User: What chemical problem does this site pose? The target is a phage head-tail joining protein domain-containing protein from Stratiformator vulcanicus.

Target sequence: MGIIDRASGLRAATAVRLRGVSVSYRRKDGTTESVVAAPGRTDHADVDGNGGTVTVRSDDWLIRPEDFTAQFGAAAVPVEGDRITFRGRVYRLQPFGGEPVYRPSDQDRRLWRMHSKDIGAEE

Starting minibinder: SEEEFLRYFFEGMKIGYESADFDLDLVLDGTVSKKELRETRDYLIKSRKEVLAGDLSKKTKKIVRKGYNNLIKLYEELIKLAKN

Predicted complex (target, then binder):
């Protein structure tokens, strides 16, 4: 664990520390736990049916991988179809444009960015 | 180094502004309450306190405090806009 690892840990902790909120995360198998994540946004370039350019915006969640695996197990990763409930809204994890459901948010892989779509109010 | 810390701090501030943009949409459509926004503001205040308690130079702490204050102030404005 060198200087680079300490700096990366500080960056991840700083991001969560600045805007982390408790969200309810439900795996597709029904397993539900609270996790701390920071809400974010990404604009994705896409094309419409006529070949024109449109922007599709994902609702993103930035989380420390260790906070996720502490809740769901060492091998657990975000999967398309997983759901987040926050402030009475439900968000379904899914890929957007050319981006996968989640990706490392930085080159040091200390923070995951998960992409989701608001699918409505919590029942 | 403190230079690396500040670079990471500013990256975190960018995420904080992403989160505020997220919350603005919820304010405008009436989905989020003043209470929920106050909880976020209070979290930022707590986070500022924790970071400023760390081992940072006086110069760096001044920059950090200003960054947090700007984001906290933004959430105070969101609270004013929220309808309930």
């Amino acid at each position: 664990m060198g200087i680079i690892d300490r700096a990366s840990g500080l960056r991840a902790a700083t991001a969560v520390r600045l805007r982390g909120v408790s969200v309810s995360y439900r795996r597709k198998d029904g397993t539900t736990e609270s996790v701390v994540a920071a809400p974010g946004r990404t604009d994705h370039a896409d094309v419409d049916g006529n070949g024109g350019t449109v922007t599709v915006r994902s609702d993103d969640w930035l989380i420390r991988p260790e906070d996720f695996t502490a809740q769901f197990g060492a091998a657990a990763v975000p999967v398309e179809g997983d759901r987040i409930t926050f402030r009475g809204r439900v968000y379904r994890l899914q890929p957007f444009g050319g981006e996968p459901v989640y990706r490392p948010s930085d080159q040091d892989r200390r923070l995951w960015r998960m992409h989701s779509k608001d699918i409505g109010a919590e029942e | 180094s403190e230079e690396e810390f500040l670079r990471y701090f500013f990256e975190g501030m960018k995420i904080g502004y992403e989160s505020a943009d997220f919350d603005l949409d919820l304010v405008l459509d009436g989905t989020v309450s003043k209470k929920e926004l106050r909880e976020t503001r209070d979290y930022l205040i707590k986070s500022r306190k924790e970071v400023l308690a760390g081992d940072l130079s006086k110069k760096t702490k001044k920059i950090v405090r200003k960054g947090y204050n700007n984001l906290i102030k933004l959430y105070e404005e969101l609270i004013k806009l929220a309808k309930n």

Reply: The site mixes positively charged arginines with nonpolar side chains and exposed backbone, so a binder must bury greasy surface without stranding polar groups away from water. All structures and outcomes here are computed, not measured.

User: Characterise the effect of binder substitutions E18S, T40R and L44F.

Reply: Unfavourable: predicted binding suffers greatly. Originally, binder E18 forms a salt bridge with target R113, binder T40 hydrogen-bonds to target R87, and binder L44 touches target L18. The variant has no reliable placement. Losing an acid and adding an arginine plausibly suit this positive surface poorly.

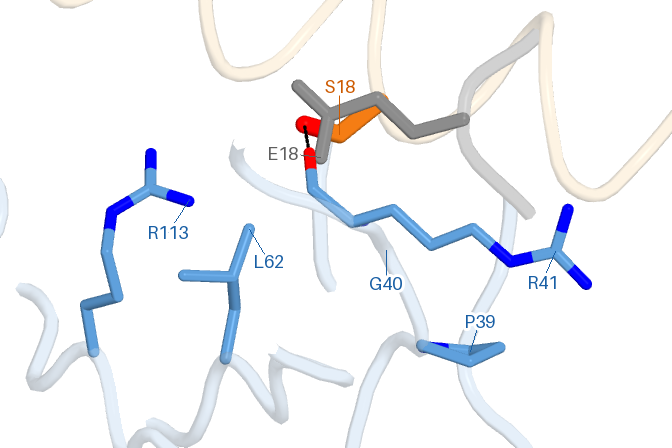
E18S, with the old side chain gray, the new one orange, and target residues including R41 and R113 blue. Here and below, any dashes link polar atoms that lie close in one sampled model; the discussion ignores those that don't recur across predictions.

User: How does F22K affect the thermodynamic favourability of binding?

Reply: It goes down sharply in the prediction. Binder F22, on helix 1, nestles among target P39, R41, D59, W61, F86 and Y91. With lysine, no convincing complex emerges, probably because a flexible, charged chain replaces a ring in partly aromatic surroundings.

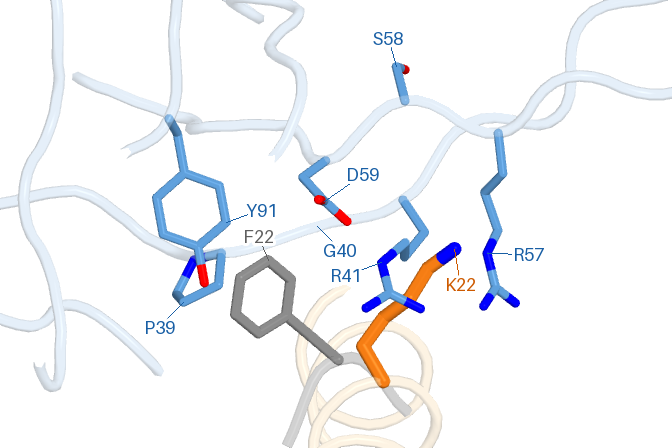
F22K overlaid on the earlier pose, with target P39, D59 and Y91.

User: Are E18Q, Y43E and S47A good or bad news for binding?

Reply: Very bad news, as modelled. Binder Y43, on helix 2, lies against target R17, L18 and R19 and hydrogen-bonds to the backbone there, while binder S47 makes little contact. This step removes both that ring and binder E18's charge, either of which could explain the uncertain docking.

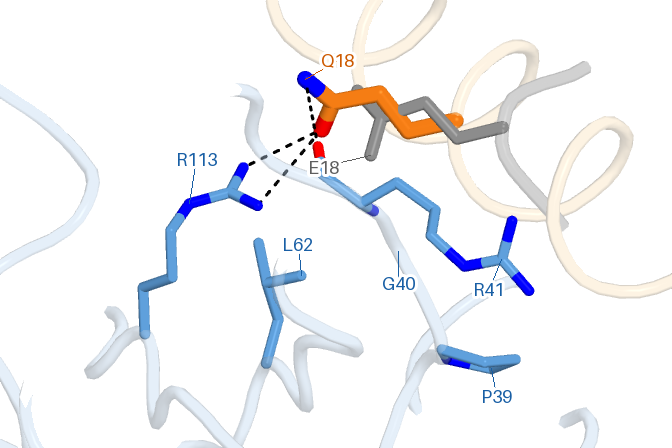
E18Q with target G40, R41 and R113.

User: Characterise the effect of E11S, D21I and F22K.

Reply: Strongly unfavourable: predicted binding suffers, with no dependable pose. Binder E11 originally pairs with target R11, and binder D21 with target R41 and R57. Since F22K is damaging alone, the cost of removing these acids stays unclear.

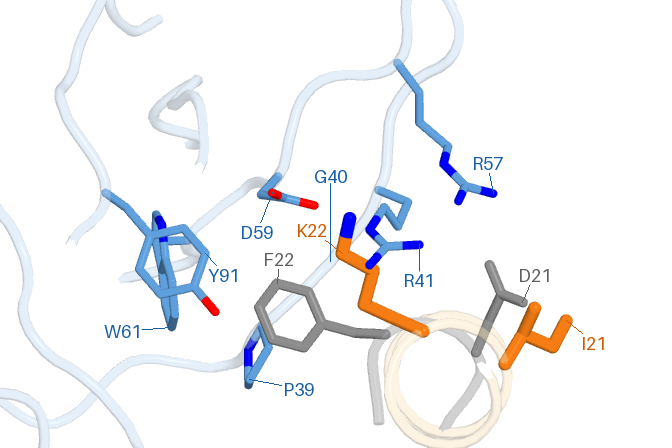
F22K and D21I overlaid on the earlier pose, with target R41, R57 and Y91.

User: How does favourability respond to F9R, I15K and S19E?

Reply: It falls steeply in the model, leaving the placement unresolved. Binder I15 originally touches target A15 and L62, binder S19 hydrogen-bonds to target P39's backbone, and binder F9 has no steady partner. Charges may be hard to accommodate at the close contacts.

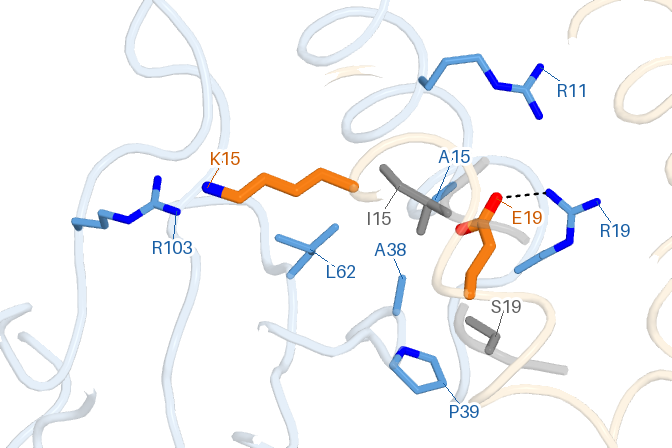
S19E and I15K with target A15, P39 and L62.

User: What is the news on E18A, F22L and Y68H?

Reply: Bad: predicted binding is far worse. The binder gives up the acid facing target R113, the ring beside target P39 and the tyrosine touching target L18. No trustworthy pose remains, and the blame cannot be divided.

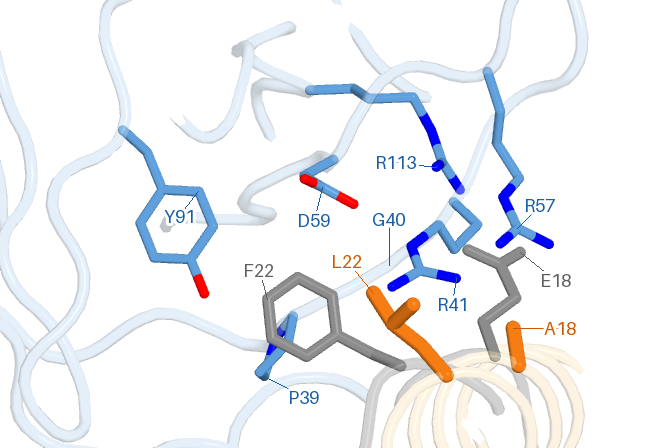
F22L and E18A overlaid on the earlier pose, with target P39, Y91 and R113.

User: Characterise the effect of G12T, L37R and E50A.

Reply: Unfavourable: modelled binding suffers, and the docking becomes uncertain. Binder G12 only grazes target A15 and L18, as binder L37 does target R87 and binder E50 does target R17. Such faint contacts do not explain the loss.

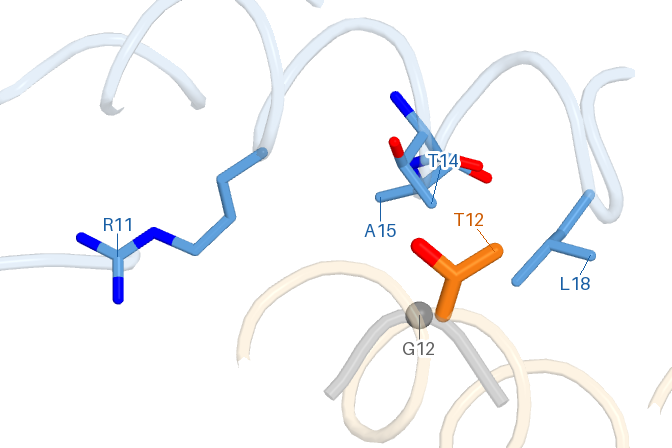
G12T overlaid on the earlier pose, with target A15 and L18.

User: How do E11S, E18Y and L44F affect favourability?

Reply: It is predicted to drop heavily, with no settled complex. The binder loses the acids that pair with target R11 and R113 and gains bulk near target L18. Lost charge pairing or crowding could be responsible.

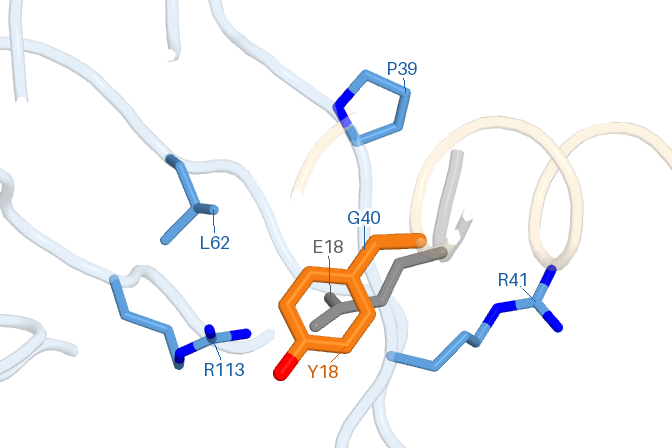
E18Y with target G40, R41 and R113.

User: Are S19I, F22K and D23E good or bad news?

Reply: Very bad news for predicted binding. Binder S19 originally sits against target R19 and P39, and binder D23 pairs with target R19 and R87. The variant cannot be placed reliably, and F22K alone could account for that.

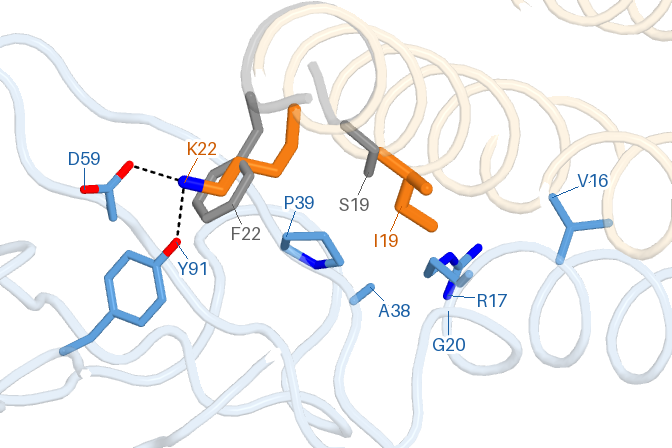
F22K and S19I with target A38, P39 and Y91.

User: Characterise the effect of Y75K.

Reply: Unfavourable: computed binding suffers severely. Binder Y75 reaches from helix 3 to hydrogen-bond with target R19. Lysine cannot accept that bond and lacks the ring, which may explain why no clear pose survives.

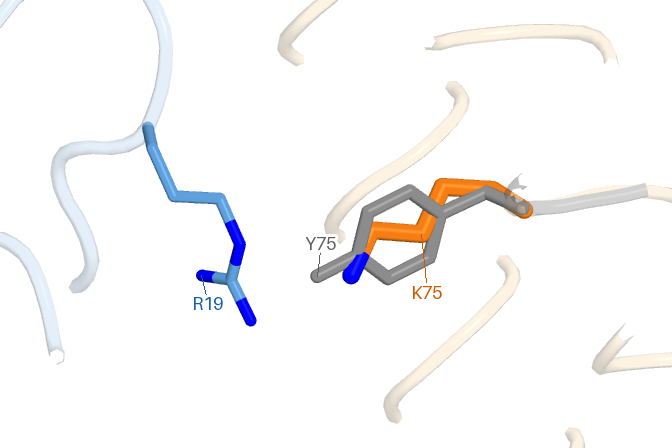
Y75K overlaid on the earlier pose, with target R19.

User: How does L28K affect favourability?

Reply: It goes up in the prediction, and this variant replaces the starting design as the running best. Neither leucine nor lysine at this helix 1 position steadily touches the target, so direct contacts do not explain the gain.

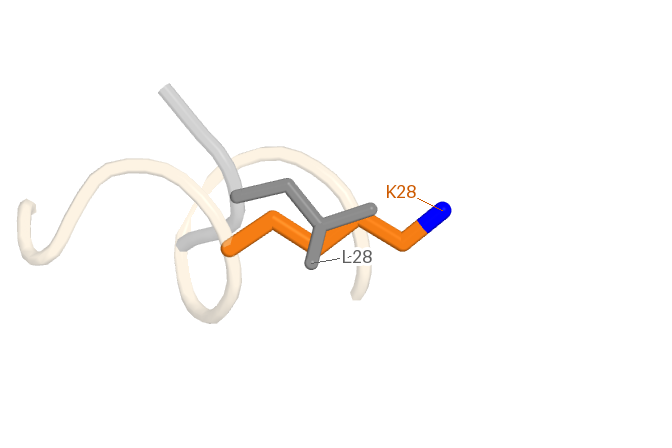
L28K, with no target residue close enough to draw.

User: On that background, what is the news on E11D, F22K and Y43L?

Reply: Bad: expected binding is far worse, with no credible placement. In the running best, binder E11 hydrogen-bonds to target S105, and binder Y43 rests on target R17 and L18. Shortening the acid and removing the tyrosine may compound the loss of binder F22.

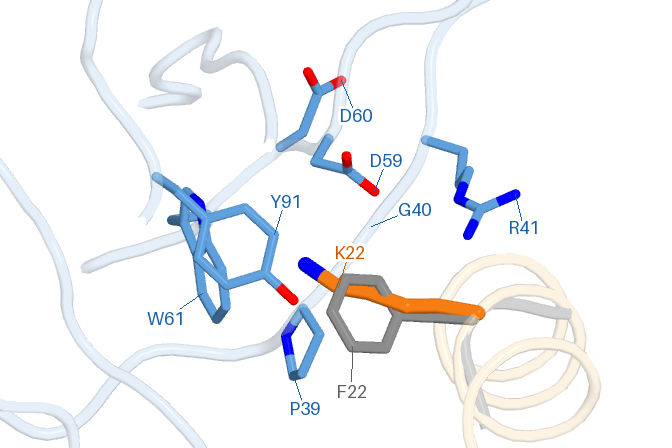
F22K with target P39, W61 and Y91.

User: Characterise the effect of I15S.

Reply: Unfavourable: predicted binding suffers. Binder I15, on helix 1, touches target A15 and L62, whereas serine reaches only the alanine. A small polar group probably leaves this nonpolar patch poorly covered.

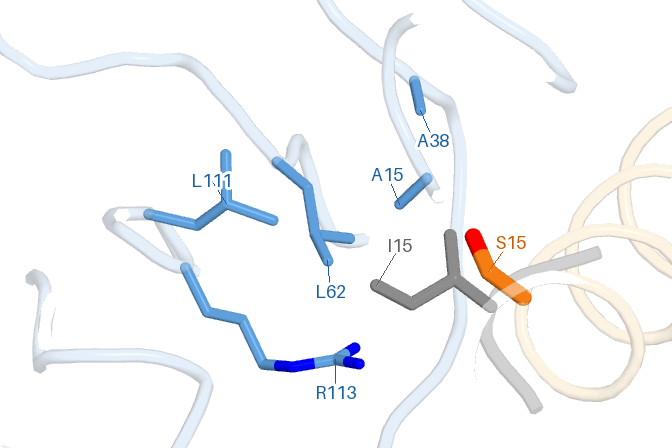
I15S with target A15 and L62.

User: What does Y75L do to favourability?

Reply: It goes far down in the model, and the pose becomes doubtful. Leucine cannot hydrogen-bond to target R19. Since neutral leucine and charged lysine both fare poorly, the tyrosine's hydroxyl, its ring or both seem to matter.

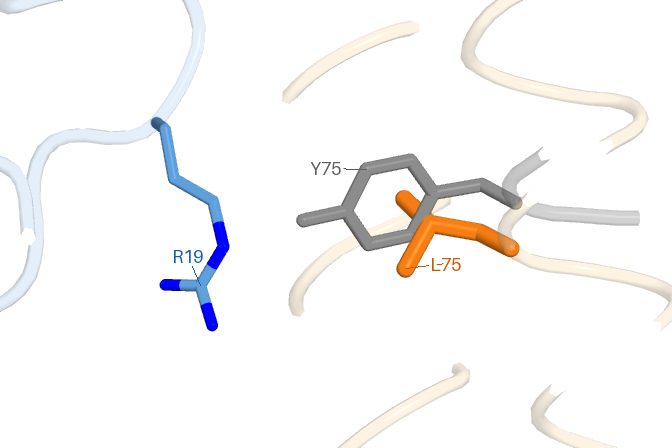
Y75L with target R19.

User: Is F22W good or bad news?

Reply: Neither: predicted binding is about the same, so the running best keeps phenylalanine. Tryptophan retains contact with target P39, R41, D59, W61 and Y91, exchanging target F86 for G40 as the binder shifts. Elsewhere, contacts form with target Q107 and some with target R11 and R87 disappear. The pocket apparently accepts a larger aromatic group.

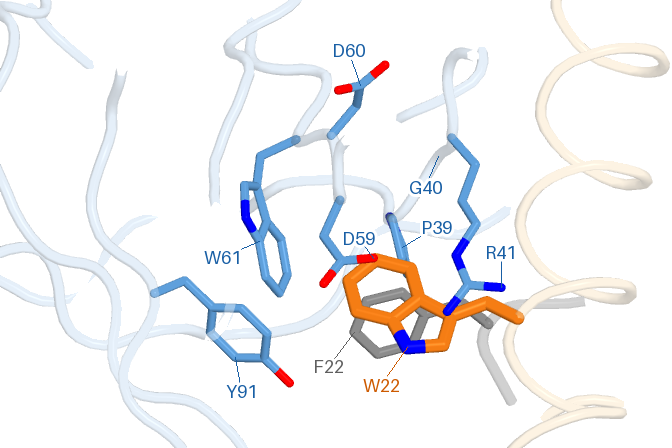
F22W with target P39, W61 and Y91.

User: Characterise the effect of L26S, D29E and L81K.

Reply: Favourable: predicted binding improves greatly, and all three join L28K in the running best. Binder L26 only brushes target F86 and R87, whereas serine rests against that arginine and hydrogen-bonds to it. Binder positions 29 and 81 have no steady contact before or after.

The pose shifts, pairing binder D23 with target R87 and hydrogen-bonding binder T40 to target R19, while some packing is lost, including binder M13 against target L18. A small hydroxyl group plausibly suits the arginine better than leucine does, but this step does not isolate it.

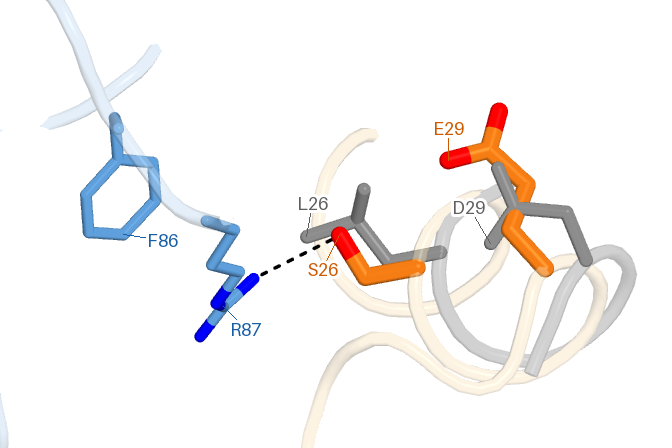
L26S and D29E with target F86 and R87.

User: How is favourability affected by D21Q?

Reply: It is computed to fall sharply. Binder D21 forms salt bridges with target R41 and R57, whereas glutamine scarcely reaches the former. Binder F22 also loses touch with target Y91, and binder E11 with target S105. These arginines seem to need a short acid more than a longer, neutral amide.

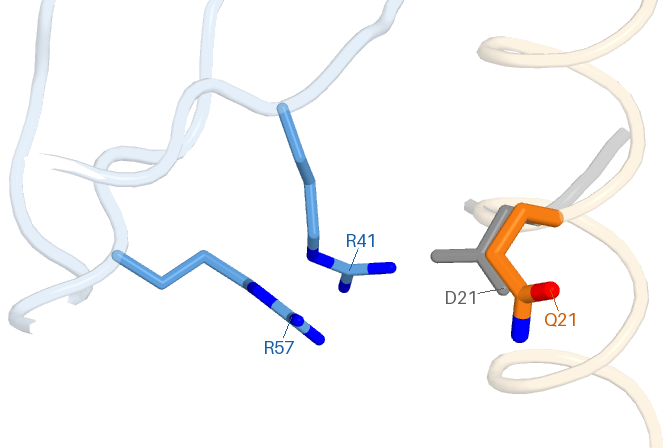
D21Q with target R41 and R57.

User: What is the news on F22K, E39A and Y43L?

Reply: Very bad for modelled binding. In a shifted pose, binder K22 touches target P39 and pairs with target D59, but lacks the ring's contacts with target R41, W61, F86 and Y91. Binder L43 loses target L18 and only skims target R17, while binder position 39 stays uninvolved. The new salt bridge apparently cannot repay the lost packing.

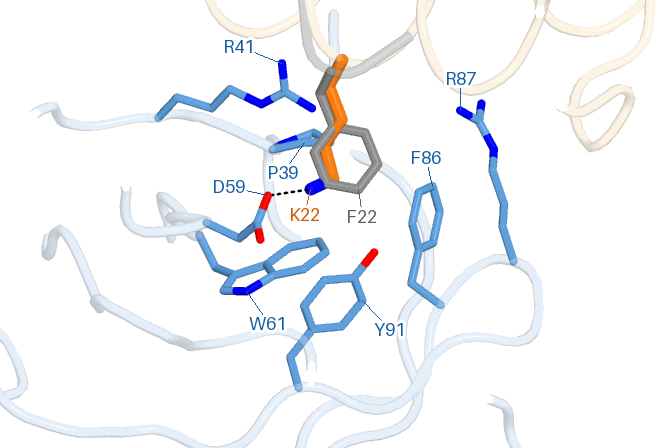
F22K with target P39, D59 and W61.

User: Characterise the effect of F5N.

Reply: Neutral: predicted binding is essentially unaltered, and the substitution is not kept. Binder F5 has no steady contact in the running best, and asparagine just grazes target L10. The pose shifts and hydrogen bonds to target S105 and R19 vanish, suggesting that those particular bonds are dispensable.

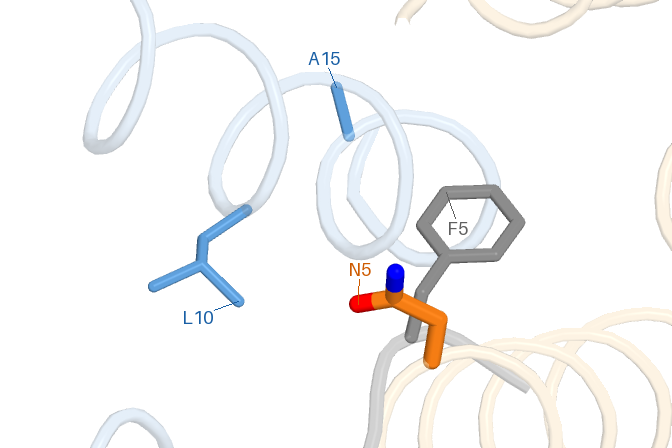
F5N with target L10 and A15.

User: Which design is best overall, and what does this target want?

Reply: The design carrying L26S, L28K, D29E and L81K, which is predicted to bind far better than the start.

Final sequence: SEEEFLRYFFEGMKIGYESADFDLDSVKEGTVSKKELRETRDYLIKSRKEVLAGDLSKKTKKIVRKGYNNLIKLYEELIKKAKN

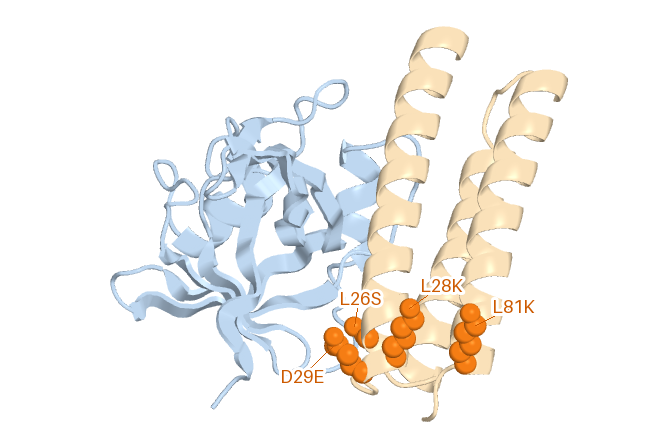
The final complex, with the target pale blue, the binder pale orange and side chains that differ from the start as orange spheres.

The predictions favour a binder with an aromatic ring at 22, aspartate at 21 facing target R41 and R57, a nonpolar side chain at 15 against target L62, and tyrosine at 75. Single substitutions support each, although binder Y75 has no steady target contact in the final model and may also serve the fold.

With less certainty, since the evidence comes from grouped substitutions, they favour binder E18 beside target R113, binder Y43 against target R17 and L18, and binder S26 beside target R87. Binder D23, D25 and E36 supply further modelled salt bridges to the target's arginines. The changes to avoid are neutralising binder D21, putting lysine at 22, shrinking 15 to serine, and replacing the tyrosine at 75 with lysine or leucine.